Reading an antibody interface on an acyl-CoA thioesterase

The surface this antibody covers runs across several strands, their neighboring loops and one face of a helix, mixing charged and polar side chains with a few hydrophobic ones. It belongs to an acyl-CoA thioesterase from Hyphomicrobiales, and the binder is an Fv with a heavy and a light chain. Nothing here is measured in a lab: structures and outcomes alike are computed.

Target sequence: MTVTTERPSRDAFPAKTIQTLRYNDMDTAGHVNNAVYATLFEAGRVPLLYNPEQEMPPAGCHFSIVRLTINFLAETTWPGEVTIGTAVTRIGNSSADLFQAIFDGDRCCATAENVIVLTDSTTRKSTKLPDHARAWLQTLMLQEQG

Starting design: VH: QVQLQESGPGLVKPSETLSLTCTVSGFSLTKYDLHWVRQAPGKGLEWLGEINTIGLAFYNTPFTSRLTISVDTSKNQFSLKLSSVTAADTAVYYCARSGGPNFDHWGQGTLVTVSS VL: EIVLTQSPDFQSVTPKEKVTITCRASQSVYTILHWYQQKPDQSPKLLIKHATTLLSGIPSRFSGSGSGTDFTLTINSLEAEDAATYYCQQTGSSDYTFGQGTKLEIK

Computed backbone of the complex, before any changes:
Amino acid sequence: MTVTTERPSRDAFPAKTIQTLRYNDMDTAGHVNNAVYATLFEAGRVPLLYNPEQEMPPAGCHFSIVRLTINFLAETTWPGEVTIGTAVTRIGNSSADLFQAIFDGDRCCATAENVIVLTDSTTRKSTKLPDHARAWLQTLMLQEQG
Amino acid sequence: QVQLQESGPGLVKPSETLSLTCTVSGFSLTKYDLHWVRQAPGKGLEWLGEINTIGLAFYNTPFTSRLTISVDTSKNQFSLKLSSVTAADTAVYYCARSGGPNFDHWGQGTLVTVSS
Amino acid sequence: EIVLTQSPDFQSVTPKEKVTITCRASQSVYTILHWYQQKPDQSPKLLIKHATTLLSGIPSRFSGSGSGTDFTLTINSLEAEDAATYYCQQTGSSDYTFGQGTKLEIK
């Protein structure tokens, strides 16, 4: 069984963040501006990566995003809400992959693939994920559909 | 269709550098971390290190001074170099991949003997 | 370094019986523990990931349980093809380690 990212199900995501669209999010054609999608995806990552209860980010560290790929699949318009699903798809020694999707109802409007790296804030070099951070990210793995 | 295949010399002299290559196919190097694991004859498994999806390598602590792992994405290959080998480095060497981070696919292994 | 201690080291078993293999970690690895089967002259094969999740294509007679420091692999009705060495592995810490292995043989 493999986890698929081509047409993700909303239920596959262990983390969901609801965002209310604003009038200012629209472009002149009346649709959510492509640049706003990056901000919506960020809103989905923040509760996971900046979570004091889970000691995220680990003390003295921060997460760097070294790759972000956004696929725009369908238009979304104001007014309304979107749901940002966020999941982990890979955990390495110092890095992880995140997969995200934005849903208008059940319709997937955009997806994002991210590579994040734990970075020591003093040395500015990548650093190994501490055990508690690895465990937290593990709880966020994308659910298998099948 | 996922395949990993180790290659390299089966015999290495003491004090020299052990060098192996793993050729991979059937998956994207941007989606999985790559690993070297070894098994001395009749013994258990020992993780040596990984190279991640952005080309950064991490080594098991006892090997940090002797081990280099690198990747050539244009050839779908990653390699191991272990310097200053002794008879204790005689083992079957495996390459493997991980994502979550369990090792779900392994190469067939290649025996490397360190002997004069 | 997280040390994984398996028990037993060796067990001679009768087909159709239930077999239990344990793995004890020297410190908590949460649920980030995996089980592998290795037959003679073969590479390891992943059976169970994250303590309990059976991989596709692995017979349902295999199951895993546990969290923290104590983990169990169970073969609920042993078959002759299950004669192999079984390893646990933790990836809860950045230096990944394996247990010493448990060899199962058929009586």

Numbering is sequential along each chain, and residues marked heavy or light are the antibody's. Each variant is compared with the working design, the best so far, and its substitutions carry forward only if it ranks better.

What does heavy E50S do in CDR-H2?

Prediction: It ranks far worse. Heavy E50 lies against target loop residue N93 and hydrogen-bonds to its backbone. With serine, the complex cannot be modelled reliably. The short side chain probably cannot reach the loop, so the glutamate stays.

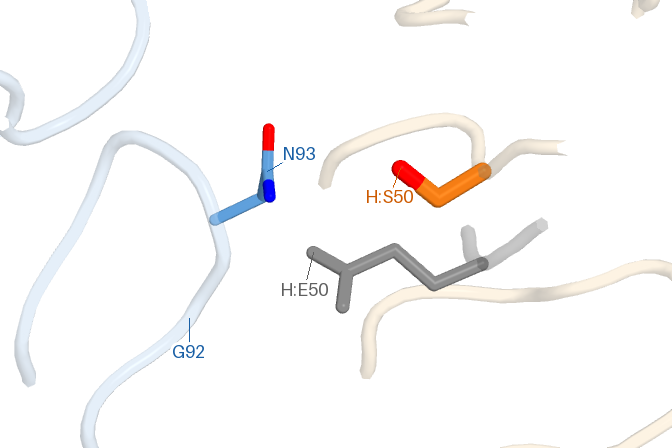
Heavy E50S beside target G92 and N93, with the old side chain gray, the new one orange and target residues blue. In every panel, a dashed line is a polar contact in that particular model; some don't hold up in repeat predictions, and the text doesn't count them.

How does CDR-H3 respond to heavy G99V + P101T?

Prediction: The pair is computed to be strongly unfavorable. Heavy G99 makes a backbone-to-backbone hydrogen bond with target I91, and heavy P101 rests on the same residue. The variant has no dependable placement. Two beta-branched side chains may distort the loop, but neither can be blamed individually.

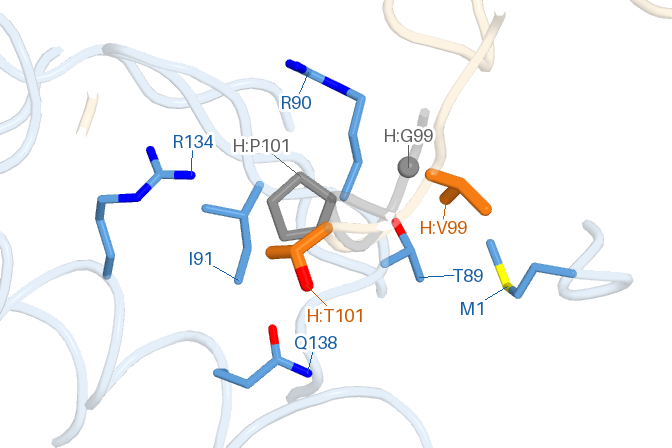
Heavy G99V + P101T with target T89, R90, I91, R134 and Q138.

What follows from light S93P in CDR-L3?

Prediction: This variant ranks far worse. Light S93 only grazes D131 and R134 on the target helix, yet proline leaves the antibody's position uncertain. Such faint contacts do not explain the drop. Proline may force an unsuitable bend in the backbone.

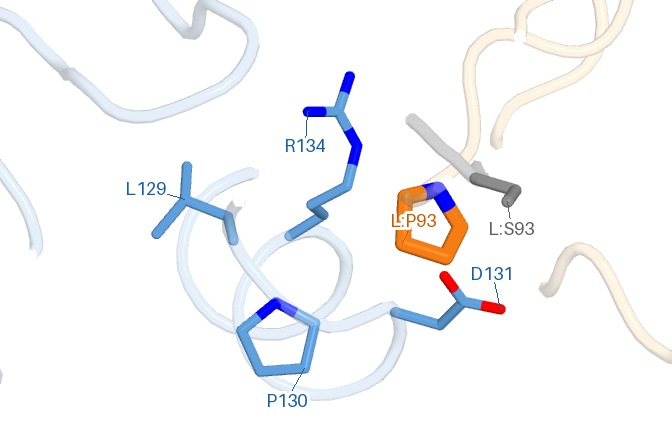
Light S93P, laid onto the earlier design's pose, near target L129, P130, D131 and R134.

How does heavy T30N fare in CDR-H1?

Prediction: The ranking is about the same. Threonine brushes target D97, and asparagine brushes both D97 and R67. Either small polar residue seems acceptable at this edge, and the starting design remains the working design.

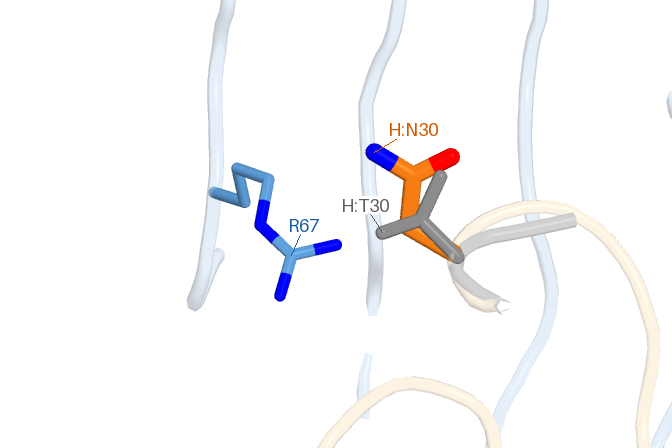
Heavy T30N beside target R67.

What happens with heavy P101L in CDR-H3?

Prediction: It ranks far better and becomes the working design. Proline contacts target I91, whereas leucine reaches both I91 and R134. Its longer hydrophobic side chain plausibly fills the space between strand and helix.

The light chain adjusts too. Light I32 now meets target R134, the backbone hydrogen bond to that arginine passes from light T91 to light G92, and light Y96 bonds to target N93. Light S94 loses hydrogen bonds to target N93 and L129.

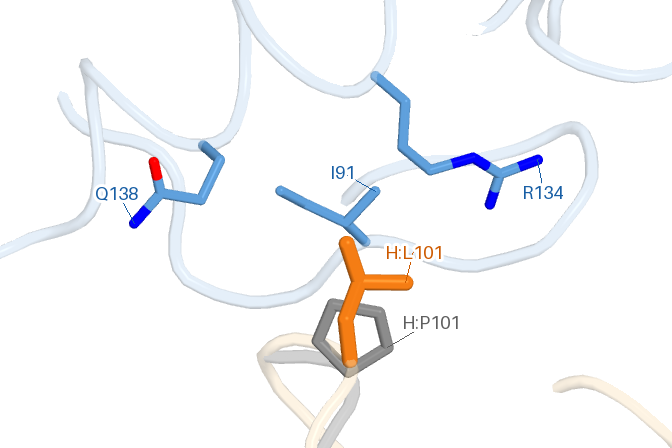
Heavy P101L among target I91, R134 and Q138.

Where does heavy L56S + F58W, in CDR-H2, rank?

Prediction: The pair is computed to be favorable, and both substitutions carry forward. Heavy L56 skims target S126, while serine makes no lasting contact. At heavy 58, tryptophan keeps the contacts with target N93, S94 and K128, extends to S126 and T127, and hydrogen-bonds to S94. Light D95 also regains a salt bridge to target K128. The broader ring covers more of both loops, but this variant cannot separate the two substitutions.

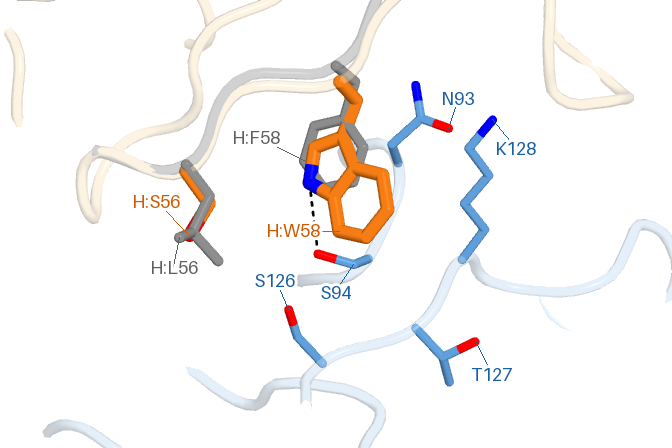
Heavy L56S + F58W with target N93, S94, S126, T127 and K128.

What is the effect of light G92E in CDR-L3?

Prediction: It is computed to be strongly unfavorable. Apart from its backbone hydrogen bond, the glycine makes only glancing contact with target D131 and R134. Glutamate yields no trustworthy model of the complex. Crowding, repulsion from target D131 or lost backbone freedom could each be responsible.

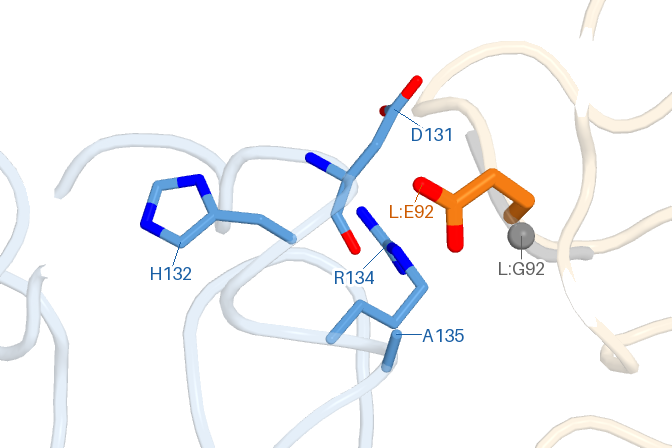
Light G92E, laid onto the earlier design's pose, near target D131, H132, R134 and A135.

What if heavy W58F restores phenylalanine while heavy S56 stays?

Prediction: The ranking hardly moves. Phenylalanine holds target N93, S94 and K128 but gives up tryptophan's additional contacts, and light S94 and D95 lose their contacts with target K128. These interactions therefore look dispensable, and heavy L56S may have contributed to the earlier gain in a way the contacts do not show. The working design keeps tryptophan.

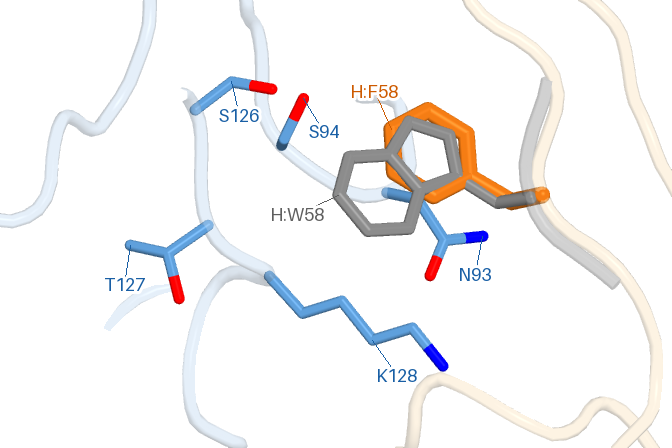
Heavy W58F with target N93, S94, S126, T127 and K128.

How does heavy N52E in CDR-H2 compare?

Prediction: It ranks better and joins the working design. Asparagine sits at the limit of contact with target R90, S94 and S95. Glutamate settles against target G92, N93 and S94, hydrogen-bonding to the backbone of N93, S94 and S95 and to both serine side chains. A longer side chain ending in a carboxylate appears well suited to this cluster of amide and hydroxyl donors. Heavy I54 also gains contact with target S95 and V117, while heavy W58 loses its hydrogen bond to target S94.

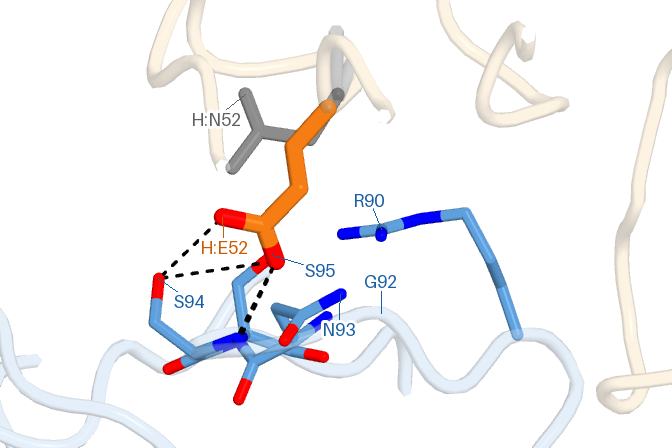
Heavy N52E beside target R90, G92, N93, S94 and S95.

What does light T31Y do in CDR-L1?

Prediction: It is computed to be neutral. Neither residue keeps steady contact with the target, so the ring seems to add nothing to the interface. Light H50 loses its hydrogen bond to target Q138 without evident cost. Threonine stays.

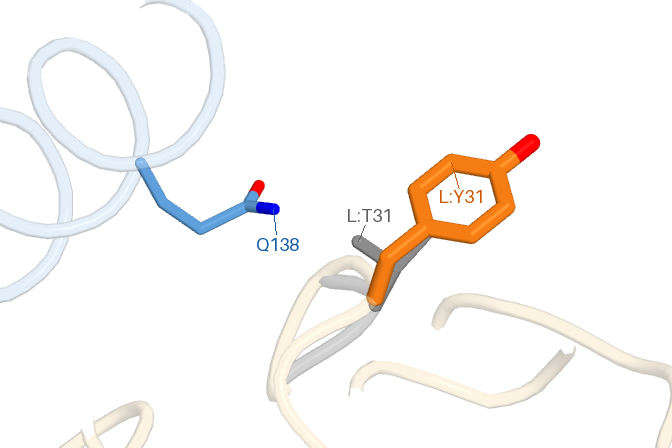
Light T31Y with target Q138.

What about heavy Y32K in CDR-H1?

Prediction: This variant ranks level with the working design. Tyrosine and lysine both just graze target R90, probably too loosely for the ring or the positive charge to matter. Tyrosine is retained.

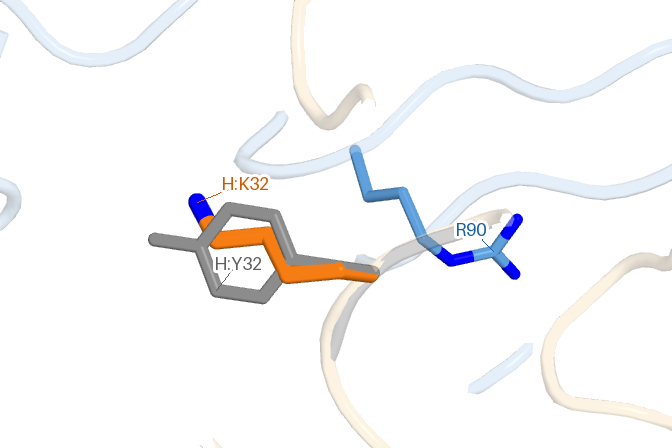
Heavy Y32K beside target R90.

How does heavy W58P + G99N fare across CDR-H2 and CDR-H3?

Prediction: It ranks worse. Of the target residues that tryptophan covers, proline keeps only N93. Heavy N99 preserves the backbone bond to target I91 and adds contact with target R90, and light K49 gains a salt bridge to target E144. However, heavy E50 loses its hold on target N93, and light G92 its bond to target R134. Weaker coverage of the target loops is a plausible cause, though neither substitution is isolated.

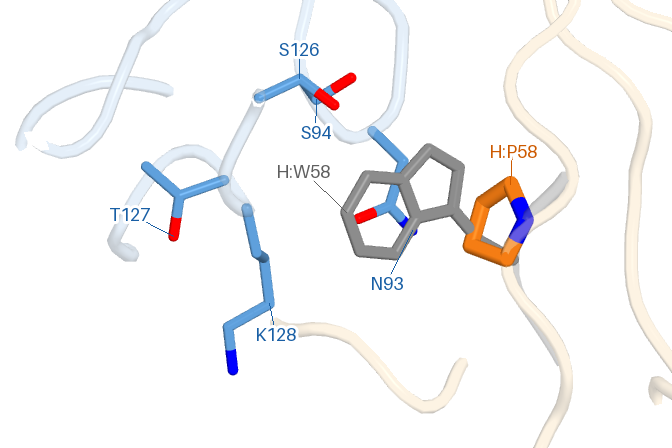
Heavy W58P with target N93, S94, S126, T127 and K128.

What comes of light H50L + Y96F, in CDR-L2 and CDR-L3?

Prediction: The ranking is essentially unchanged. Leucine still lies against target Q138 but cannot hydrogen-bond to it. Phenylalanine lacks the hydroxyl and loses the bonds to target N93 and R134, while heavy L101 gains contact with target Q138. The lost bonds may be worth little more than bonds to water, or the new packing may compensate. Neither substitution is kept.

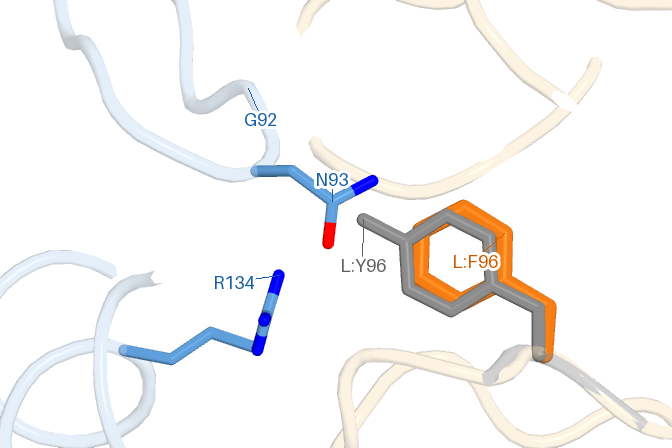
Light Y96F near target G92, N93 and R134.

Where does heavy E52D + G99E, in CDR-H2 and CDR-H3, land?

Prediction: The pair is computed to be unfavorable. Aspartate loses the hydrogen bonds to target N93, S94 and S95, and heavy I54 slips off target S95 and V117. Heavy E99 keeps the backbone bond to target I91 and leans on target R90, while light K49 pairs with target E144. Aspartate has the same charge as glutamate but is one carbon shorter, suggesting that reach matters, although heavy G99E may share the blame.

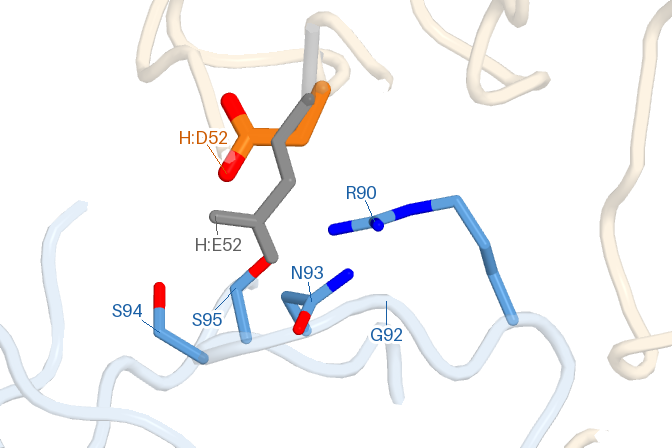
Heavy E52D beside target R90, G92, N93, S94 and S95.

How does CDR-L3 take light S93H?

Prediction: It ranks about the same, so serine stays. In the working design, light S93 hydrogen-bonds to target D131. Histidine keeps that bond and adds packing against the same residue. A larger side chain evidently fits, which supports the idea that proline's difficulty here lies in the backbone.

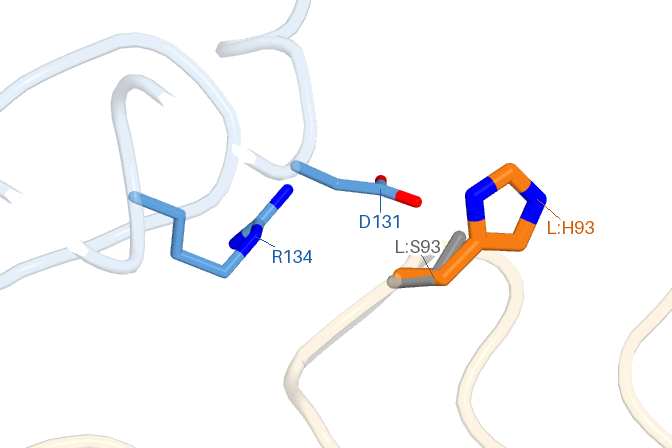
Light S93H beside target D131 and R134.

The best design overall carries heavy N52E + L56S + F58W + P101L. It ranks far better than the start, and its interface is predicted with confidence.

Final design: VH: QVQLQESGPGLVKPSETLSLTCTVSGFSLTKYDLHWVRQAPGKGLEWLGEIETIGSAWYNTPFTSRLTISVDTSKNQFSLKLSSVTAADTAVYYCARSGGLNFDHWGQGTLVTVSS VL: EIVLTQSPDFQSVTPKEKVTITCRASQSVYTILHWYQQKPDQSPKLLIKHATTLLSGIPSRFSGSGSGTDFTLTINSLEAEDAATYYCQQTGSSDYTFGQGTKLEIK

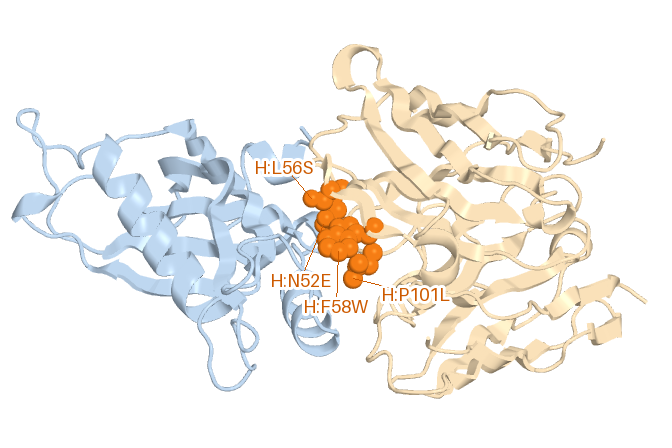
The whole final complex, with the target pale blue, the binder pale orange and side chains that differ from the start as orange spheres.

Against this target, the predictions most clearly favor a hydrophobic leucine at heavy 101, spanning target I91 and R134, and glutamates at heavy 50 and 52, long enough to hydrogen-bond to the target loop around N93. They accept either tryptophan or phenylalanine at heavy 58, alongside serine at heavy 56. Salt bridges from heavy D33 to target R90 and heavy K31 to target E113, and packing of light Y30 and I32 on the helix, complete the modelled interface, though no variant changes those residues.

The substitutions tried at heavy 30 and 32 and light 31, 50 and 96 make little difference. The predictions favor keeping glycine at light 92 and, less certainly, at heavy 99, which is only changed in pairs. They argue against shortening either heavy-chain glutamate and against proline at light 93 or, probably, heavy 58.